Engineer: The target is zebrafish fatty acid binding protein 1-B.1: MSFTGKYQLESQEGFVEFMKAVGLPDDMIEKGKDIKSVSEIEENGNQFKVTVTTGSKVLTNSFTIGQEADIETLTGERVKTIVNREGNKLKVVLNRITSITELVDANTLVNTLTLGGLVYKRISKRVA

The starting antibody Fv, numbered sequentially along each chain: VH: QVQLVQSGAEVKKPGSSVKVSCKASGYTDDKAYLHWVRQAPGQGLEWMGEINPKKGTSDYNQRFKGRVTITADESTSTAYMELSSLRSEDTAVYYCARYDVDDDEYFDIWGQGTLVTVSS VL: DIVMTQTPLSLSVTPGQPASISCRSSQSLVFLFFETGLHWYLQKPGQSPQLLIYEDDNRYSGVPDRFSGSGSGTDFTLKISRVEAEDVGVYYCMQSLHHPYTFGQGTKLEIK

A model of the two together, with the target as the first chain:
């Protein structure tokens, strides 16, 4: 399956416990659990462009599978890392967080973040 | 138009307690957090803690843990900050301030401030 | 605690000239894809603080467009394109990403 498409965040699992472990205050956690975002993925061979829009903020990362890239993380850090592909999964390590992005079916994109024993899962649906 | 109106100035002795009130007048949002911030004479701003008035839950700056208690009474739209075991360095103007979670407007409305003077 | 360091601590400006205030945090103030947890306040003489800029670069309602914010990560700047007499006071940056919330030391702006 191709990752190319536009995906809208539908639900989150493990958000509260993950963000507490990262050190966010309760009012920021309350604000964040209803945040909506749209992910747009452009796949061309091994080249990817991933654009995530949350309100007025836009985060864009471009990378080639298996090649070192500068990836801007969720905390605004830039990390030199390698995105690897295994079938319908994209895997990248961002310091202490492992990110796995998977097309679990033609319309469902799941991003799983792991920090220690904690798992934060984001579930998005294709809208285009 | 929302206003935060605080109780009047107080003079206290070391070792005593003070309780400052903060009443919201006009329209209020049940989702707003209320914060307490103090300012010693000629100094900067220091965050003391917050309360979610709807849930009644509070969180505190650890440097005040055990001495500060923040409470709210929804029926009167009034919050309170009590600081115990007062010391001379607690002499400051104490502000309450509102933050609206939905609008992401941090400390957007401030009370007029309450001077607390701790002297022997 | 996140330390917020402002420079300069004092600024004397001729009316009509620009002013710039820097704020540096000891940790990144960016979280996920959300808004930046950095805000700017002005405390005019004898008054309570008032919000100028929230989340790095958004002007609060009623704030003149001569005020602007910018920055990323740990380094932030407040700019006043043309200083007016009413701009006198102490400017504070504040972070709201982690408890305890913390303020910079303040920058006193005076008219020369």
């Amino acid at each position: 399956m191709s990752f190319t498409g536009k995906y809208q965040l539908e639900s989150q699992e493990g958000f509260v416990e993950f963000m507490k472990a990262v050190g966010l205050p309760d009012d920021m956690i309350e604000k964040g659990k209803d945040i909506k975002s749209v992910s747009e993925i452009e796949e061309n061979g091994n080249q990817f462009k991933v654009t995530v829009t949350t309100g007025s903020k836009v985060l864009t990362n471009s990378f080639t599978i298996g090649q070192e890239a500068d990836i801007e993380t969720l905390t605004g850090e830039r990390v030199k890392t390698i995105v690897n592909r295994e079938g319908n999964k994209l895997k990248v390590v961002l310091n202490r967080i492992t990110s796995i992005t998977e097309l679990v079916d033609a319309n469902t994109l799941v991003n799983t973040l792991t920090l220690g024993g904690l798992v934060y899962k984001r579930i998005s649906k294709r809208v285009a | 138009q929302v206003q935060l109106v605080q109780s009047g100035a107080e003079v206290k002795k070391p070792g005593s307690s003070v309780k400052v009130s903060c009443k919201a007048s006009g329209y209020t949002d049940d989702k707003a957090y209320l914060h307490w911030v103090r300012q010693a004479p000629g100094q900067g701003l220091e965050w003391m803690g917050e309360i979610n008035p709807k849930k009644g839950t509070s969180d505190y700056n650890q440097r005040f843990k055990g001495r500060v208690t923040i409470t709210a009474d929804e029926s009167t739209s009034t919050a309170y900050m009590e600081l115990s075991s007062l010391r001379s360095e607690d002499t400051a103007v104490y502000y309450c301030a509102r933050y609206d979670v939905d609008d992401d407007e941090y400390f957007d409305i401030w009370g007029q401030g309450t001077l607390v003077t701790v002297s022997s | 605690d996140i330390v917020m360091t402002q420079t300069p601590l004092s600024l004397s400006v001729t009316p009509g000239q620009p002013a710039s205030i820097s704020c540096r945090s000891s940790q990144s103030l960016v979280f996920l894809f959300f808004e930046t947890g950095l805000h700017w306040y002005l405390q005019k003489p004898g008054q309570s603080p008032q919000l100028l800029i929230y989340e790095d670069d958004n002007r609060y309602s009623g704030v003149p467009d001569r005020f602007s914010g910018s920055g990323s990560g740990t380094d932030f700047t407040l700019k006043i394109s043309r200083v007016e007499a009413e701009d006198v006071g102490v400017y504070y940056c504040m972070q709201s990403l982690h408890h305890p919330y913390t303020f910079g030391q303040g920058t006193k702006l005076e008219i020369k």

Analyst: All structures and binding outcomes here are computed predictions, not measurements.

Engineer: Give me a call on VH N52R with VL L32F: keep, cut, or indifferent?

Analyst: Keep; predicted binding improves. In CDR-H2, VH Asn52 only grazes target Glu30, while arginine forms salt bridges with target Asp26 and Glu30. In CDR-L1, VL Phe32 retains leucine's backbone hydrogen bond to target Leu74 and spreads onto nearby strands. Either swap could be responsible.

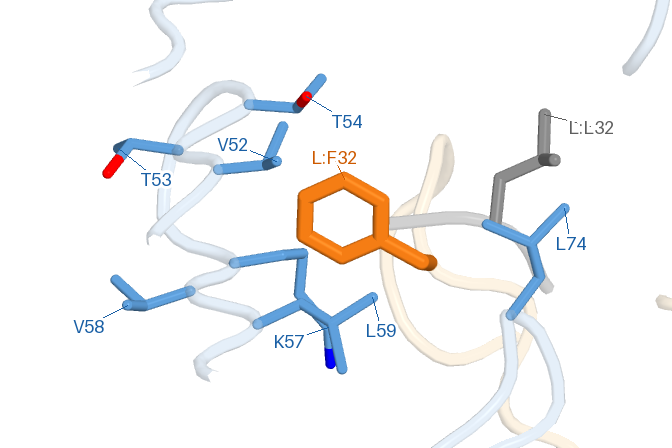
VL L32F, old side chain gray and new orange, with target Val52, Thr53, Thr54, Lys57, Val58, Leu59 and Leu74 in blue. Throughout, dashed lines are the polar contacts of just the one model drawn; the text counts only contacts that most of the models share.

Engineer: Does VL F33W with VL Y101R give better affinity than the incumbent has?

Analyst: No, poorer predicted affinity. Tryptophan adds target Phe15 to its contacts, and arginine in CDR-L3 trades packing against target Pro25 and a hydrogen bond to target Asp27 for a salt bridge to that aspartate. VH Tyr99 and Val101 lose packing, which may outweigh those gains.

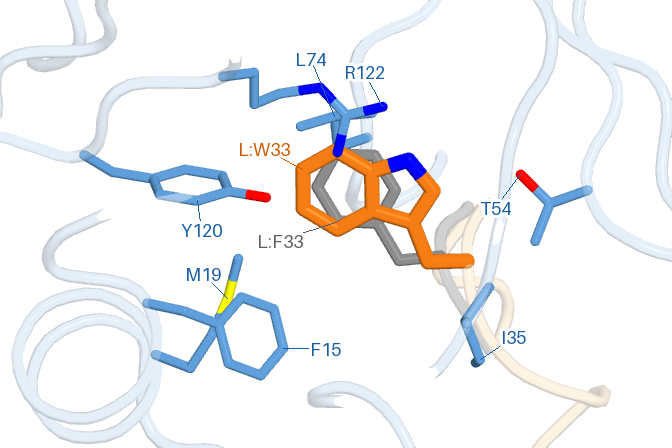
VL F33W with target Phe15, Met19, Leu74, Tyr120 and Arg122.

Engineer: What is the expected affinity change for VH D103E with VL F32Q, H98Y and Y101F?

Analyst: None to speak of, so the incumbent stays. VL Gln32 covers less surface, VL Phe101 cannot hydrogen-bond to target Asp27, and VH Glu103 loses a backbone bond to target Lys31. New contacts, including VL Tyr98 against target Leu24, may compensate.

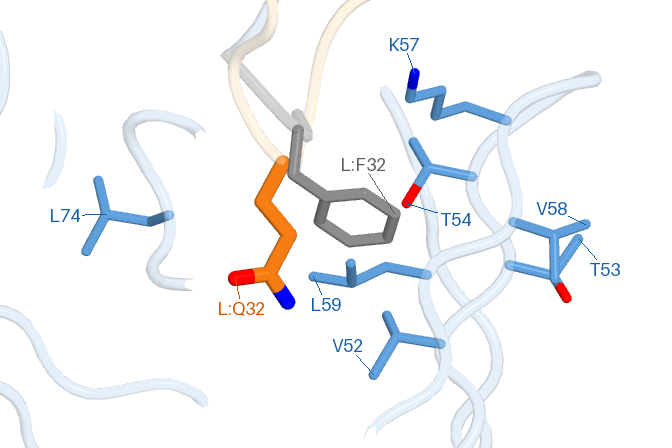
VL F32Q with target Val52, Thr54, Lys57, Leu59 and Leu74.

Engineer: Summarise the binding consequence of VH V101Y.

Analyst: Greatly reduced binding is predicted. This CDR-H3 valine rests against Asp27, Glu30 and Lys31 on a target helix. Tyrosine may be too bulky there, though no reliable pose emerges to show it.

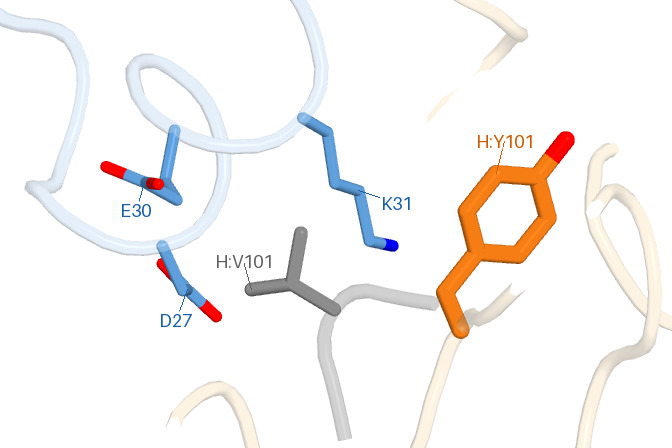
VH V101Y with target Asp27, Glu30 and Lys31.

Engineer: Your call on VL Y101H: keep, cut, or indifferent?

Analyst: Cut; modelled binding worsens sharply. Tyrosine touches target Pro25 and hydrogen-bonds to target Asp27. The shorter histidine may not reach both, but its placement is uncertain.

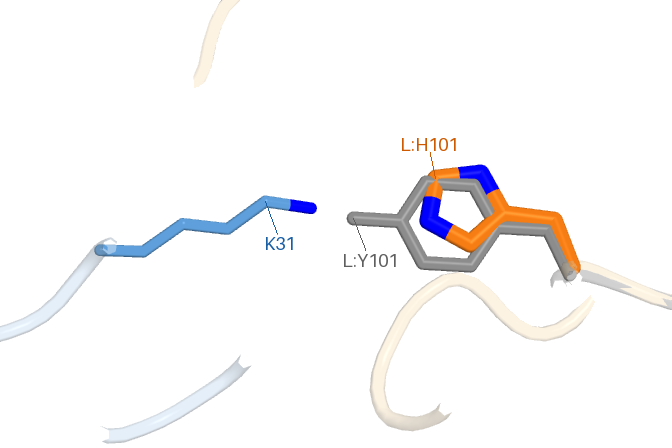
VL Y101H with target Lys31, the old binder overlaid on the new pose.

Engineer: Does VH Y99H with VH V101L beat the incumbent's affinity?

Analyst: No, predicted affinity is far poorer. Both original residues lie against target Asp27, so reshaping them may spoil a close fit. The variant has no dependable pose, and neither swap can be blamed alone.

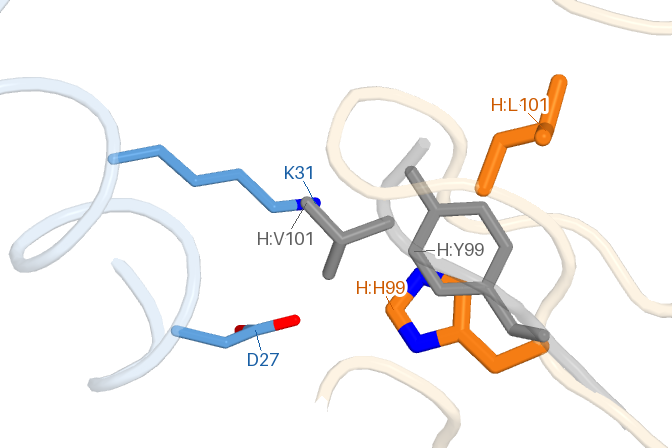
VH Y99H and V101L with target Asp27 and Lys31, the old binder overlaid on the new pose.

Engineer: What affinity change is expected for VL V30E?

Analyst: A predicted increase, making this the incumbent. Valine leans on target Thr75, whereas glutamate forms a salt bridge with target Lys57. VL Phe34 also gains a backbone hydrogen bond to that lysine, so engaging it probably explains the benefit.

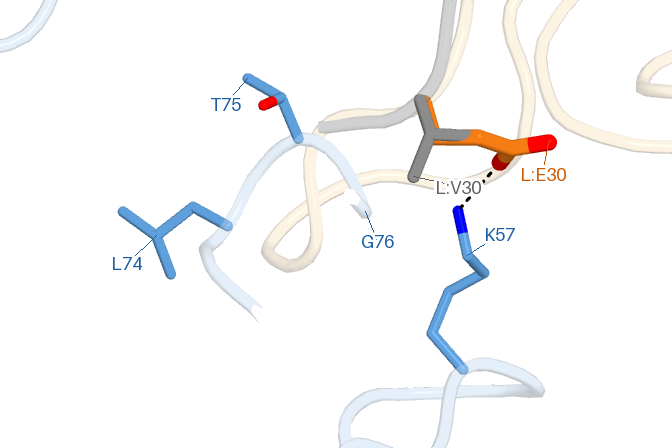
VL V30E with target Lys57, Leu74, Thr75 and Gly76.

Engineer: Summarise what VH Y99R and V101H with VL E30Q and F31M do to binding.

Analyst: Computed binding is much reduced. Glutamine removes the charge that pairs with target Lys57, methionine replaces a ring seated among target Met19, Val22, Leu24 and Leu74, and both VH swaps alter residues against target Asp27. Without a trustworthy pose, the cause stays open.

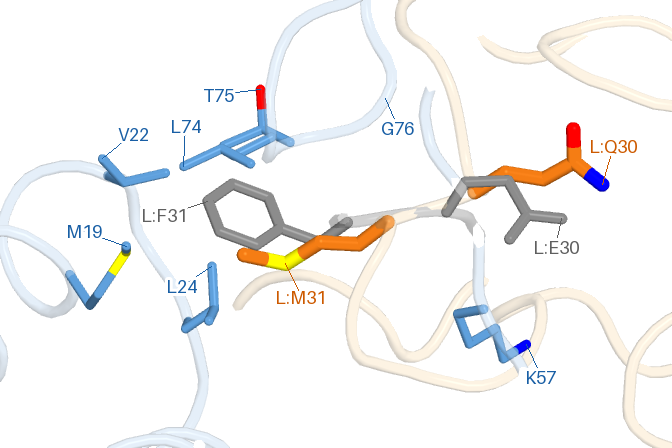
VL E30Q and F31M with target Met19, Val22, Leu24, Lys57 and Leu74.

Engineer: Keep, cut, or indifferent on VL F34G with VL E35K?

Analyst: Cut; predicted binding falls steeply. VL Phe34 contacts target Leu24, Met28 and Gly32, and VL Glu35 hydrogen-bonds to target Ser56. Glycine may loosen the loop and lysine may repel target Lys57, but the variant cannot be placed reliably.

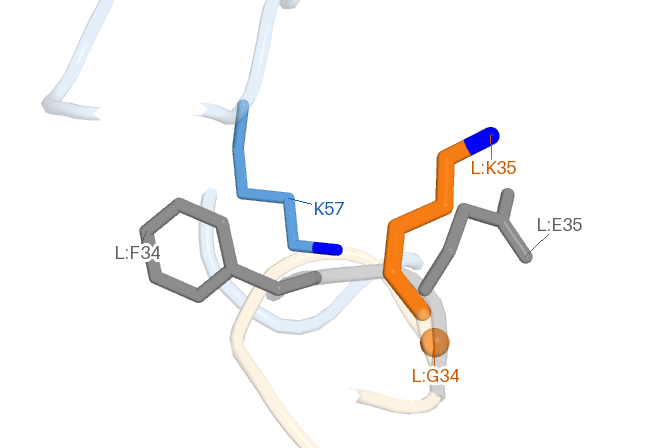
VL F34G and E35K with target Lys57, the old binder overlaid on the new pose.

Engineer: Does VH T57I with VL G37P, H98Y and Y101R improve on the incumbent's affinity?

Analyst: Yes, predicted affinity is better, and all four carry forward. VH Ile57 gains packing against target Asp26, and VL Pro37 brushes target Met28. VL Tyr98 exchanges a hydrogen bond to target Gly23 for packing against it and Leu24, while VL Arg101 pairs with target Asp27. That arginine also appears in a losing round, so its own contribution is unclear.

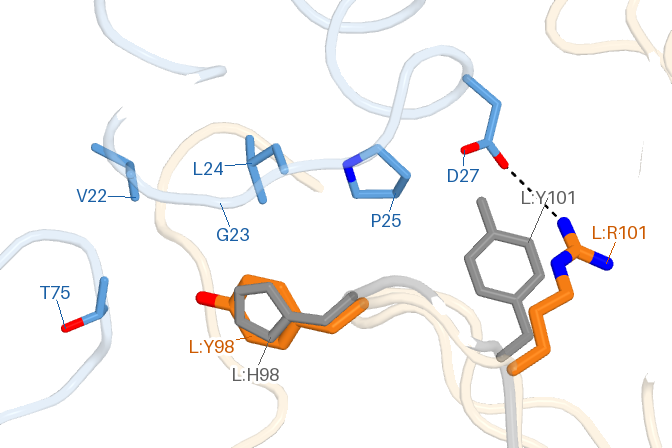
VL H98Y and Y101R with target Gly23, Leu24, Pro25 and Asp27.

Engineer: What is the expected affinity change for VL F31V with VL H99W?

Analyst: A large predicted decrease. Valine keeps only target Thr75, giving up phenylalanine's contacts with target Met19, Val22, Leu24 and Leu74. Tryptophan still meets target Pro25, as histidine does. The vacated hydrophobic patch is the likelier cause, though this round doesn't isolate it.

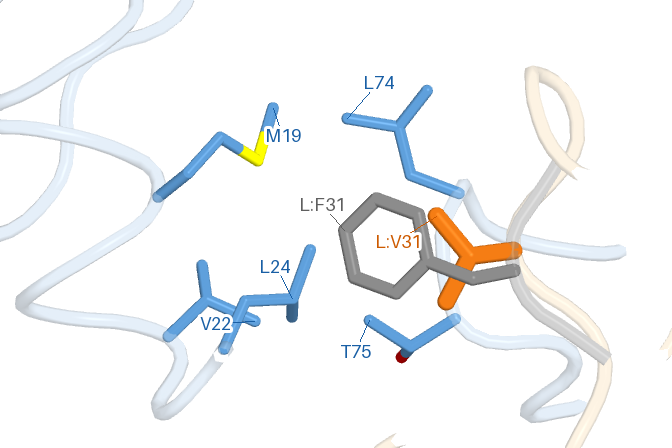
VL F31V with target Met19, Val22, Leu24, Leu74 and Thr75.

Engineer: Summarise the binding consequence of VL H99V.

Analyst: Reduced binding, as modelled. Valine retains contact with target Pro25 and adds a backbone hydrogen bond to target Gly23. However, VH Tyr99 and Val101 lose hold of target Asp27, suggesting an indirect cost.

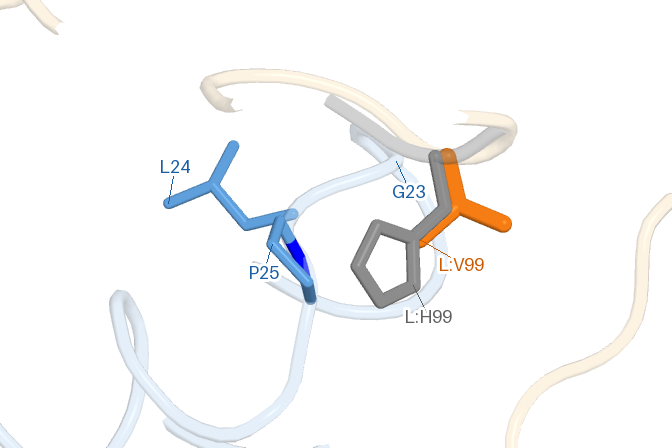
VL H99V with target Gly23, Leu24 and Pro25, the old binder overlaid on the new pose.

Engineer: Give me a call on VL F31D: keep, cut, or indifferent?

Analyst: Cut; predicted binding is far worse. The ring's packing gives way to a backbone hydrogen bond with target Lys57, the binder shifts, and VH Arg52 loses its salt bridge to target Asp26. A small, charged side chain seems ill suited to this greasy patch.

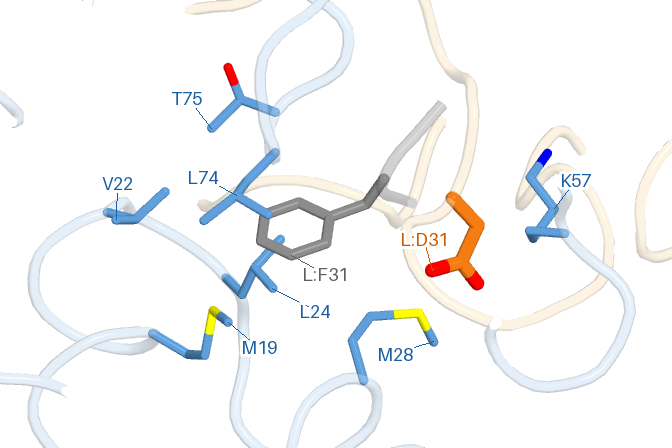
VL F31D with target Met19, Val22, Leu24, Lys57 and Leu74.

Engineer: Does VL F34V with VL E35D give better affinity than the incumbent?

Analyst: Yes, computed affinity is better, so both stay. Valine covers less surface but keeps target Met28 and the backbone bond to target Lys57, and aspartate still hydrogen-bonds to target Ser56. VL Phe32 and Phe33 gain target Met19 and Leu24 respectively, and VH Asp103 pairs with target Lys31. Smaller side chains may let the loop settle better.

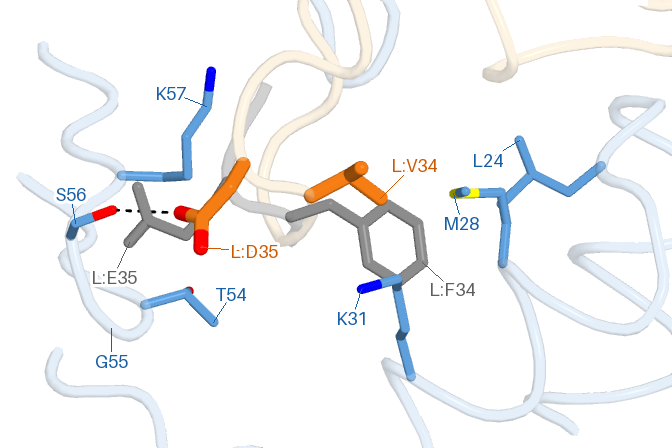
VL F34V and E35D with target Leu24, Met28, Lys31, Ser56 and Lys57.

Engineer: What affinity change is expected for VL D35Q?

Analyst: Essentially none is predicted, and aspartate stays. Glutamine also hydrogen-bonds to target Ser56, suggesting that a negative charge is dispensable here.

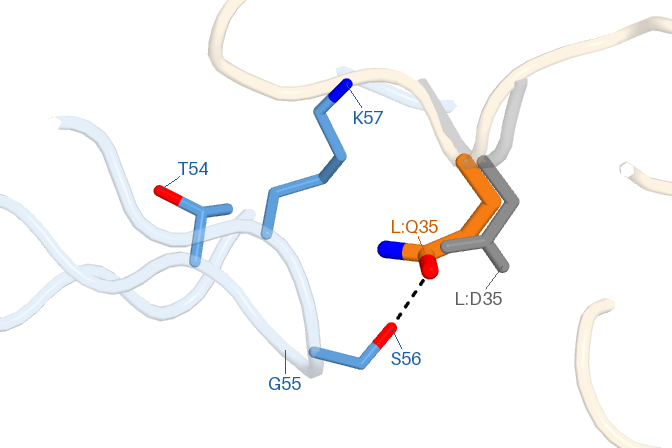
VL D35Q with target Thr54, Gly55, Ser56 and Lys57.

Engineer: Summarise the binding consequence of VH D104G with VL H99V.

Analyst: Predicted binding is probably reduced. Neither residue at VH 104 holds a stable target contact. Valine again bonds to the backbone of target Gly23, while VH Val101 loses target Asp27 and VH Asp103 loses its salt bridge. This echoes VL H99V alone, though glycine may contribute.

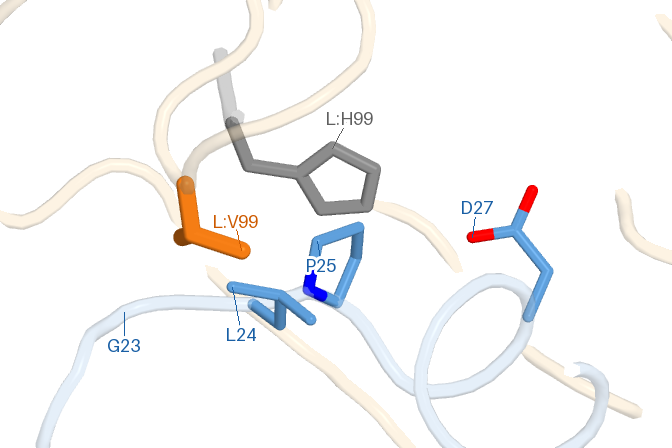
VL H99V with target Gly23, Leu24, Pro25 and Asp27.

Engineer: Which design comes out best?

Analyst: The one carrying VH N52R and T57I with VL V30E, L32F, F34V, E35D, G37P, H98Y and Y101R. It has a confidently modelled interface and is predicted to bind far better than the start: VH: QVQLVQSGAEVKKPGSSVKVSCKASGYTDDKAYLHWVRQAPGQGLEWMGEIRPKKGISDYNQRFKGRVTITADESTSTAYMELSSLRSEDTAVYYCARYDVDDDEYFDIWGQGTLVTVSS VL: DIVMTQTPLSLSVTPGQPASISCRSSQSLEFFFVDTPLHWYLQKPGQSPQLLIYEDDNRYSGVPDRFSGSGSGTDFTLKISRVEAEDVGVYYCMQSLYHPRTFGQGTKLEIK

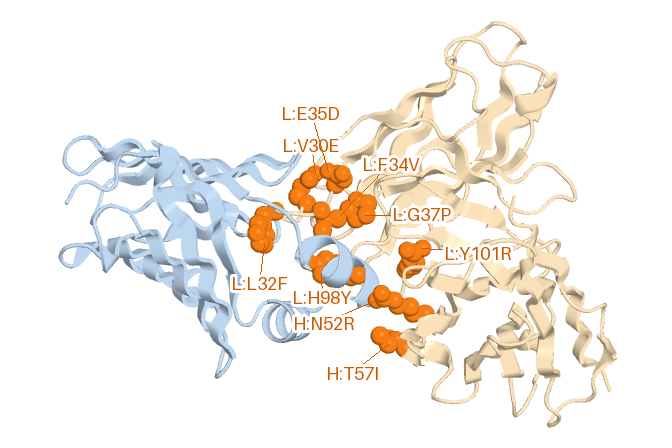
The whole final complex, target pale blue and binder pale orange, with side chains that differ from the start as orange spheres.

Engineer: What does this target want from a binder?

Analyst: The predictions favor a hydrophobic CDR-L1 flanked by matched charges. VL Phe31, Phe32 and Phe33 cover the patch around target Met19, Leu24 and Leu74, with the clearest evidence for VL Phe31. Acidic VL Glu30 pairs with target Lys57, while VH Asp103 and VL Glu55 meet target Lys31. VH Arg52 and VL Arg101 complement target Asp26, Glu30 and Asp27, though neither swap is tested alone.

They also favor retaining VH Tyr99 and compact VH Val101 against the target helix, VL His99 against target Pro25, and an acidic or neutral hydrogen-bonding partner for target Ser56 at VL 35. They argue against bulk at VH 101, small or charged residues at VL 31, valine at VL 99, histidine at VL 101, and glycine at VL 34 combined with lysine at VL 35.